# Designing a minibinder against pseudouridine synthase B

The target is ribosomal large subunit pseudouridine synthase B from Salmonella typhimurium.

Target sequence: MSEKLQKVLARAGHGSRREIESIIEAGRVSVDGKIATLGDRVEVTPGLKIRIDGHLISVKESAEQICRVLAYYKPEGELCTRNDPEGRPTVFDRLPKLRGARWIAVGRLDVNTCGLLLFTTDGELANRLMHPSREVEREYAVRVFGQVDESKLRDLSRGVQLEDGPAAFKTIKFSGGEGINQWYNVTLTEGRNREVRRLWEAVGVQVSRLIRVRYGDIPLPKGLPRGGWTELDLAQTNYLRGLVELPPETSSKVAVEKDRRRMKANQIRRAVKRHSQIAGGRRSGGRNNNG

Starting binder sequence: EDDLNDIVVDLHDYADNEAARRLLERVYRSRDYSPAAFRAGKRETDRLYAAGELPEDLADALRRLFDAARREPDRKKIDDVFELLVYMFSAM

Modelled complex:
């Protein structure tokens, strides 16, 4: 089945739509030895040869794209945007490089929230998981400051009025602490703007720490450091796909191994480049902050 | 031949843009999914871009969104897409 060349190149990670249009218009793209023009369509087959500036590039048909999922421990201070004009740190900066695909964040965490953020190569999976009608459960560990009594916990469970409508925690469980500094685990089946923080504020209690610890049945992996990531296995990936009624991923070992080798090579190349770029400076040892 | 779902994926990257959030909320709140409403949404995208409130790639994705929505016969699918977009641009 044919696809627009621009879509194929965007899926392969060669730039934004505008950047790709510019590259094509400049005559920098060839398909099977023929200079491409805007609007050209290609059928992605094993024999297809696409070159940018004479360099053969790897492309995939949409149906061949393997669904992959990362669990990322987002630190505080990172933005959930791919490109910040001010150059601030983003959640994408530390992710492994991909060829023929891109990472799509499953929802967002605000800059002051840390914890589990999922990324996937499958846009349909991301869209369905985020859609509010799916009511996928999220769990947070919350450190609060203030007096918490049974009346406030009841209000948080039954519902309070927020500026964008009523809201309540699905579950609330005390998880530690003494006096006016207490920890709770709470769950929601939605993610309205600052919803956890606004719920506690509505009962006169301040949130001092907020950590997303679970998305559906996917927990923040034990032993994963802040700013670290790990890839979910096939069973966990298919759990998420089943949750939103997508067919299970059944990719062969060969296809999975090929993508893994490519990703590992990209990770190694990026790590080597980063170390050589900071050769004049030193890497300071920092304490990992367990949240 | 743009697919609405692919456009939603492209819009993920710009979910922090306030002007796009307000535009998408206005469309969804109205539930006016007529061709005229989508043409108006596209004109507003052009105005916001000219005013410097949208990066070029975001403006292009929004134009594609309104063009694809005009072509989509399934009103429920349109509604689901805009519900997700409003949530995505408003979620934390």
């Amino acid at each position: 089945m044919s696809e627009k060349l621009q879509k194929v190149l965007a899926r392969a990670g060669h730039g934004s739509r505008r950047e790709i249009e510019s590259i094509i218009e400049a005559g920098r793209v060839s398909v099977d030895g023929k200079i491409a023009t805007l609007g050209d369509r290609v059928e992605v087959t094993p024999g297809l040869k696409i070159r940018i500036d004479g360099h053969l590039i790897s492309v995939k048909e949409s149906a061949e794209q393997i669904c992959r999922v990362l669990a990322y421990y987002k630190p505080e201070g990172e933005l959930c945007t791919r490109n910040d004009p001010e150059g601030r740190p983003t959640v994408f900066d530390r992710l492994p490089k991909l060829r023929g695909a891109r990472w799509i964040a499953v929802g967002r965490l605000d800059v002051n929230t840390c914890g589990l953020l999922l990324f996937t190569t499958d846009g349909e999976l991301a869209n369905r998981l985020m859609h509010p009608s799916r009511e996928v459960e999220r769990e947070y560990a919350v450190r609060v400051f203030g007096q918490v009594d049974e009346s406030k916990l009841r209000d948080l469970s039954r519902g309070v009025q927020l500026e964008d409508g009523p809201a309540a925690f699905k579950t609330i469980k005390f998880s530690g602490g003494e006096g006016i500094n207490q920890w709770y685990n709470v769950t929601l089946t939605e993610g309205r703007n600052r919803e956890v923080r606004r719920l506690w504020e509505a009962v006169g209690v301040q949130v001092s720490r907020l950590i997303r610890v679970r998305y559906g049945d996917i927990p923040l992996p034990k032993g994963l450091p802040r700013g670290g990531w790990t890839e979910l296995d096939l069973a966990q990936t298919n759990y998420l796909r089943g949750l939103v009624e997508l067919p299970p991923e059944t990719s062969s070992k060969v296809a999975v191994e090929k993508d893994r080798r490519r990703m590992k090579a990209n990770q190694i190349r990026r790590a080597v480049k980063r170390h050589s770029q900071i050769a004049g400076g030193r890497r300071s040892g920092g304490r990992n902050n367990n949240g | 031949e743009d697919d609405l779902n692919d456009i939603v994926v492209d819009l993920h990257d710009y979910a922090d843009n306030e002007a796009a959030r307000r535009l998408l909320e206005r469309v969804y709140r109205s539930r006016d999914y007529s061709p005229a409403a989508f043409r108006a949404g596209k004109r507003e995208t052009d105005r916001l871009y000219a005013a410097g409130e949208l990066p070029e790639d975001l403006a292009d994705a929004l134009r594609r969104l309104f063009d694809a929505a005009r072509r989509e016969p399934d009103r429920k699918k349109i509604d689901d897409v805009f519900e997700l977009l409003v949530y995505m641009f408003s979620a934390m």

None of these binders has been made or tested, and all structures and effects on binding are computed predictions.

## Polar contacts along the binder's helices

Does the E56M candidate lose affinity for the target? No, its predicted affinity is preserved. In the binder's fourth helix, Glu56 lies against target Arg18 and forms a salt bridge with it. Methionine keeps the contact but has no charge, which suggests that this bridge is dispensable. With nothing gained, the starting design stays.

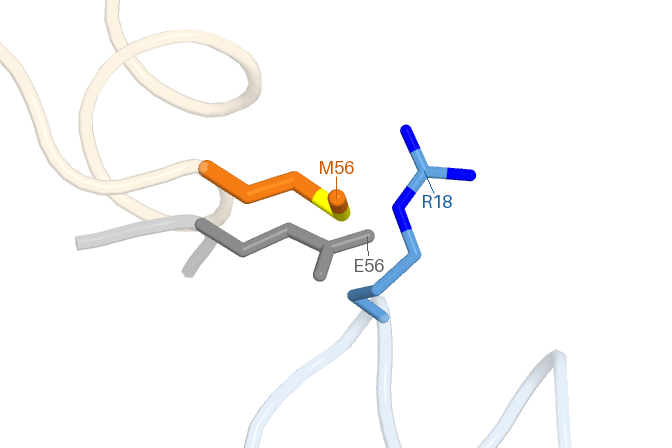
E56M beside target Arg18, with the old side chain in gray, the new one in orange and the target in blue. Here and below, any dashes link polar atoms that lie close in one sampled model; the text counts only contacts that most of the models share.

How does V8S/D10Y/D80S/M88W change binding? It severely erodes predicted binding. Beforehand, in the first helix, Val8 rests on target Asn127 and Asp10 pairs with target Arg102. In the fifth, the backbone of Asp80 hydrogen-bonds to target His131, and Met88 meets target Met130.

The candidate cannot be placed reliably on the target, so its new contacts are unknown. A lost charge pair or a bulky tryptophan could be responsible, but no substitution can be singled out, and all four are dropped.

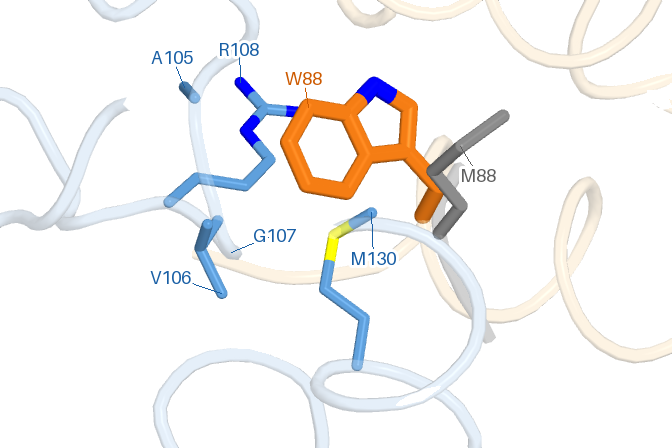
M88W with target Ala105, Val106, Gly107, Arg108 and Met130.

After D13S/A15Q/D57A/F89M, how well does the binder bind? Less well than before, according to the prediction. In the first helix, Ser13 gives up the aspartate's salt bridge to target Arg82 and only grazes Thr81 and Asn83. Loop residue Gln15 still leans on target Arg108, but the backbone hydrogen bonds to that arginine from position 15 and fifth-helix position 89 disappear. In the fourth helix, Ala57 cannot keep the hydrogen bond to target Ser16. These polar losses plausibly add up, and the set is discarded.

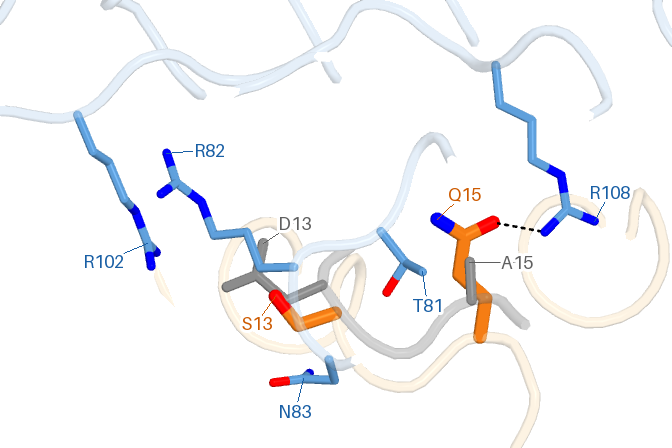
D13S and A15Q with target Thr81, Arg82, Asn83, Arg102 and Arg108.

## Around target Ala105, His131 and Lys7

Is H12N an improvement or a regression over the best design so far? It is a predicted improvement. In the first helix, His12 sits against target Ile104 and Met130 and hydrogen-bonds to Asn127 and the backbone of Ala105. Asparagine keeps only the Ala105 bond and the Met130 contact. A smaller amide may reach that backbone with less crowding than a ring, although the contacts alone do not explain the gain. H12N is carried forward.

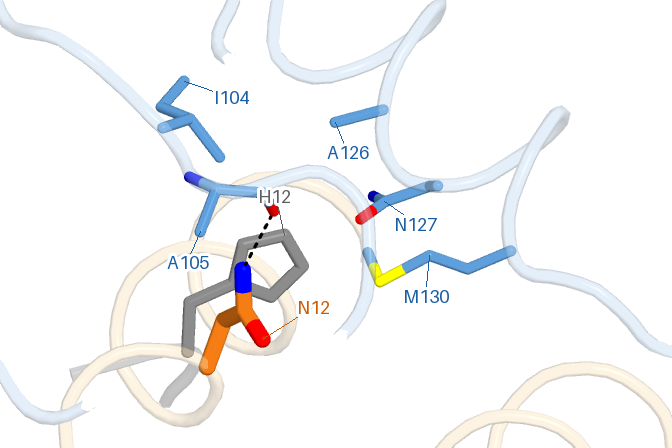
H12N among target Ile104, Ala105, Asn127 and Met130.

Before E83Q goes on an order sheet, does it hurt binding? No, it is predicted to be essentially neutral. Glutamate and glutamine at this fifth-helix position both lie against target His131 and Pro132, so their shared shape seems to matter more than charge. Glu83 stays.

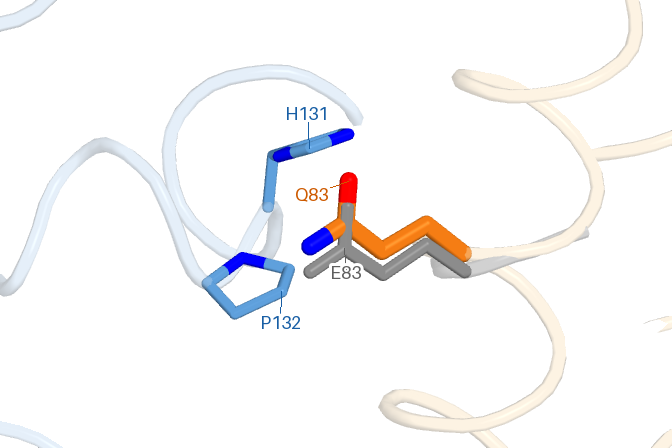
E83Q next to target His131 and Pro132.

Is the D6Y candidate likely to gain or lose affinity? It is expected to lose a great deal. Asp6, in the first helix, forms a salt bridge with target Lys7, whereas tyrosine merely brushes target Thr121 and Gly123. The binder also loses the contacts of Val9 with target Gly123, Asn12 with target Met130, and Asp57 with target Ser16. The small acid probably helps seat the helix in a way that a large neutral ring cannot. Asp6 is retained.

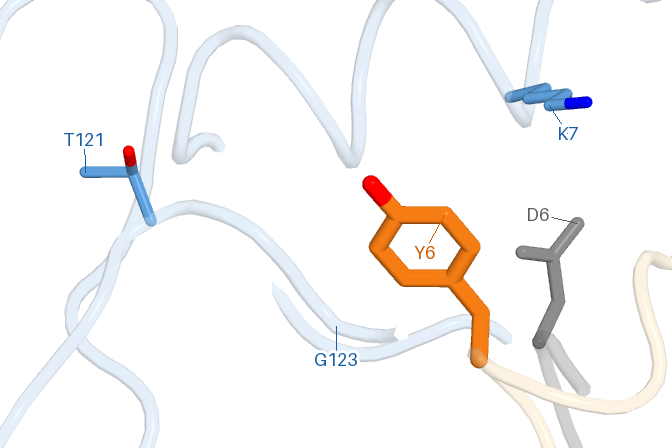
D6Y with target Lys7, Thr121 and Gly123.

## The binder's tail and the helices near target Glu124 and His131

Does A91G cost the binder affinity? No, modelled affinity holds. In the C-terminal tail, the backbone of Ala91 hydrogen-bonds to target Arg108, while glycine only skims Arg108 and Asn193. Backbone bonds from binder Met88 to target Arg108 and from binder Ser90 to target Asn193 also go, as does the contact of binder Met92 with target Asp110. Why these losses cost so little is unclear. Ala91 stays.

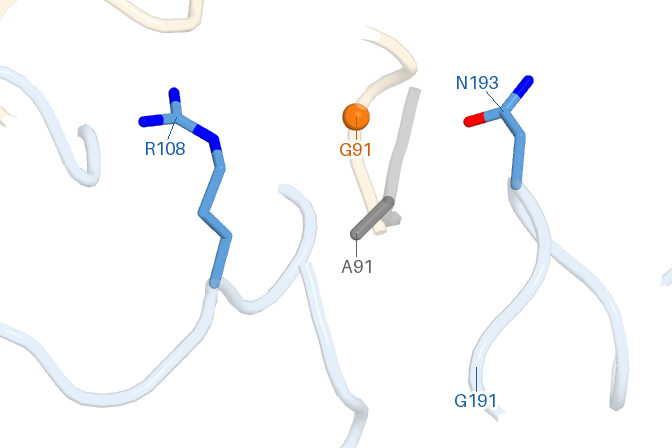
A91G near target Arg108, Gly191 and Asn193.

What does N5K do to binding? It boosts predicted binding. Asn5, in the first helix, hydrogen-bonds to target Glu124 and, through its backbone, to Asn127. Lysine replaces these bonds with a salt bridge to Glu124, a natural partner for its positive charge.

Elsewhere, binder Asp13 gains a bridge to target Arg102, binder Arg21 meets target Asn193, and binder Glu25 comes near the like charge of target Asp164. The contacts of Val8 with target Asn127 and Asn12 with target Met130 are lost, along with Asp13's backbone bond to target Thr81. The benefit may therefore come from the wider adjustment as well as the new pair. N5K joins H12N.

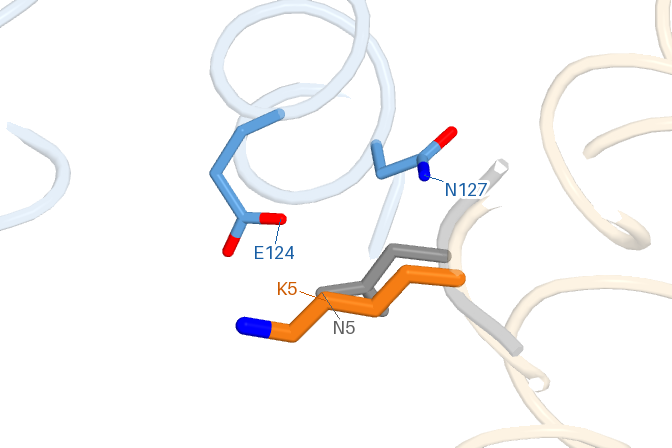
N5K with target Glu124 and Asn127.

With D80E in place, how well does the binder bind? Probably less well, the prediction says. Both acids at this fifth-helix position make the same backbone hydrogen bond to target His131. The charge is unchanged too, and the contacts do not reveal why the longer side chain fares worse. Asp80 is kept.

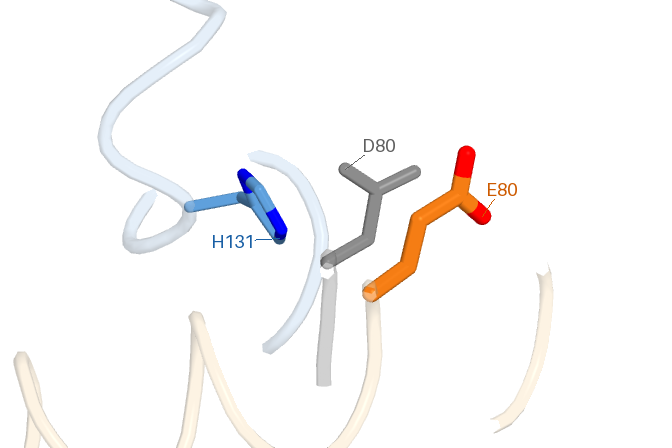
D80E beside target His131.

Is M92E a step forward or back from the best design so far? Neither, as its computed binding is on par. At the tip of the tail, Met92 makes backbone hydrogen bonds to target Arg108 and Thr113 and nestles among Tyr140, Gly191, Glu195 and Val196. Glutamate keeps those bonds, adds one to the target's Asp110 backbone, and lies against Tyr140, Arg194, Val196 and Leu210.

Its side chain also hydrogen-bonds to the backbone of target Glu195 and Val196. The cost of taking a charge out of water may cancel the value of these bonds. The substitution is not adopted from this candidate.

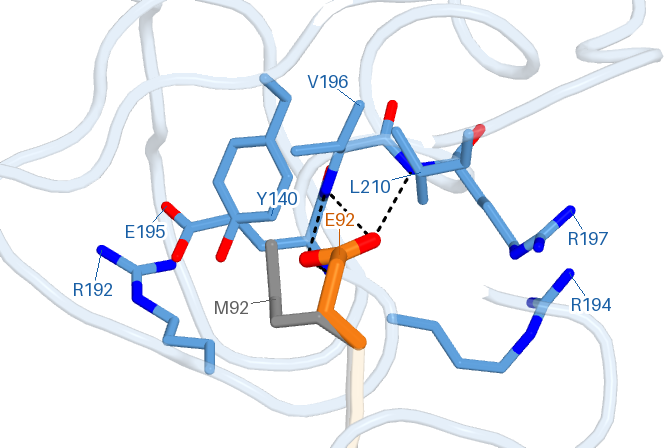
M92E among target Tyr140, Arg194, Glu195, Val196 and Leu210.

## The target's loops at Arg108 and Asn193

If N12L/R29Y/S90K/A91H were up for ordering, would it hurt binding? Yes, predicted binding suffers badly. Leu12 touches target Arg108 but has no polar side chain to bond with the Ala105 backbone. In the second helix, Tyr29 loses the arginine's contact with target Asp164. In the tail, Lys90 lets go of target Arg192 and Asn193, while His91 engages Asp164, Arg192 and Asn193 and leaves Arg108, Asp110 and Arg194.

The whole binder shifts, regaining first-helix contacts with target Asn127 but losing others, including Asp13's bridge to target Arg102 and Ala15's bond to target Arg108. Losing the small polar residues that grip the target's backbone may contribute, though the four effects cannot be separated. None is kept.

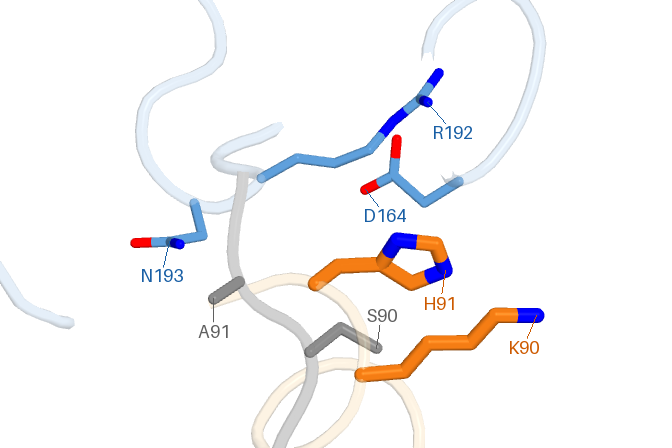
A91H and S90K with target Asp164, Arg192 and Asn193, the old binder overlaid on the new pose.

Should we expect F38L/Y49L/Y87M/M92E to gain or lose affinity? It is predicted to gain. Positions 38 and 49, in the third helix, have no lasting contact with the target before or after. In the fifth helix, Met87 keeps the tyrosine's packing against target Pro132, Gly191 and Arg192 but loses its contact and hydrogen bond with Glu190. Glu92 again bonds to the backbone of target Glu195 and Val196. Meanwhile, binder Asp57 settles against target Ser16, and binder Lys5 loses its bridge to target Glu124.

Since M92E alone is neutral, the gain probably needs at least one of the other substitutions, perhaps working with it. All four are carried forward.

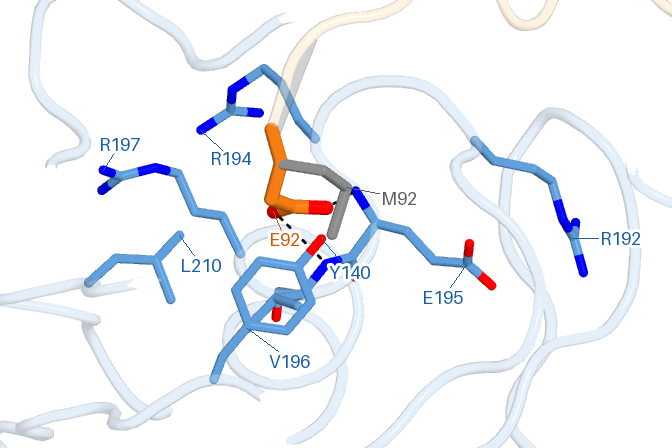
M92E with target Tyr140, Arg192, Arg194, Glu195, Val196, Arg197 and Leu210.

Does the E92Y candidate lose affinity? Yes, and the predicted loss is large. Tyrosine still touches target Tyr140, but it hydrogen-bonds to the Gly191 backbone instead of Glu195 and Val196, and no longer lies against Arg194, Val196 or Leu210. Its own backbone trades target Arg108 for Asp110. A restored bridge from binder Lys5 to target Glu124 and added contact between binder Ala15 and target Arg108 do not compensate. Because methionine and glutamate both serve here, the site appears to suit a flexible, unbranched chain better than a rigid ring. Glu92 stays.

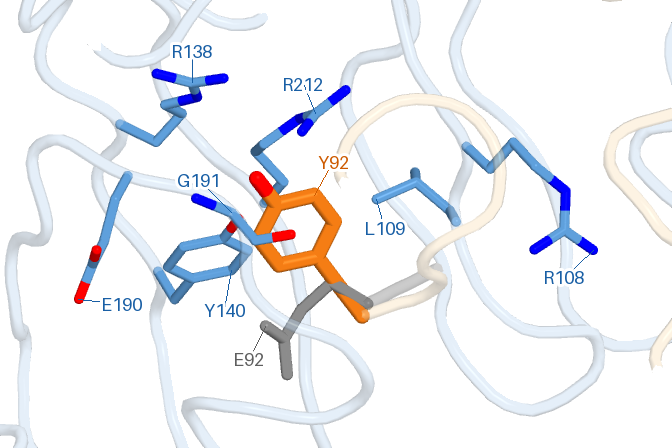
E92Y with target Arg108, Arg138, Tyr140, Glu190 and Gly191.

How does A15F change binding? It weakens modelled binding. This loop position keeps its backbone bond to target Arg108, and the ring adds contact with target Cys80, Ala105 and Arg108. However, binder Asn12 loses its bond to target Ala105, Leu84 leaves target Met130, and Ser90 no longer rests on target Arg192. The added bulk seems to displace more useful interactions, so Ala15 remains.

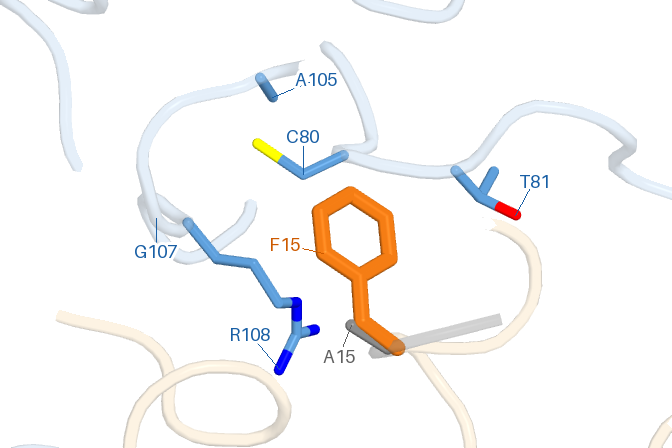
A15F among target Cys80, Thr81, Ala105, Gly107 and Arg108.

## The whole interface

The best design overall carries N5K/H12N/F38L/Y49L/Y87M/M92E. It has a confidently modelled interface and is predicted to bind far better than the starting design.

Its sequence is: EDDLKDIVVDLNDYADNEAARRLLERVYRSRDYSPAALRAGKRETDRLLAAGELPEDLADALRRLFDAARREPDRKKIDDVFELLVMMFSAE

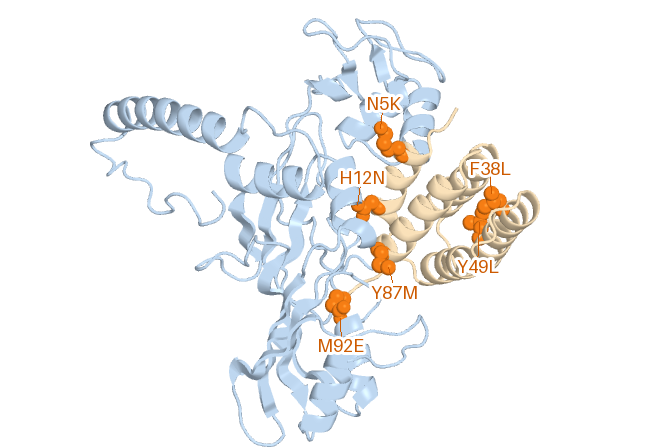
The final complex, with the target in pale blue, the binder in pale orange and side chains that differ from the start as orange spheres.

The predictions favor a binder that meets this target's basic residues with acids, most clearly Asp6 opposite target Lys7. Asp13 opposite target Arg82 and Arg102 fits the pattern, though it is never changed alone. The charges at binder positions 56 and 83 appear optional. The predictions also prefer lysine to asparagine at 5, aspartate to glutamate at 80, and a small amide at 12 that bonds to the target's Ala105 backbone.

In the favored design, Leu84, Met87 and Met88 provide nonpolar packing around target Met130 to Pro132. Ser90 and Ala91 follow the target's loop at Asn193, and position 92 does best with a flexible side chain such as glutamate or methionine. Aromatic rings at 6, 15 and 92 are best avoided, since each one tried disrupts existing polar contacts and lowers predicted affinity.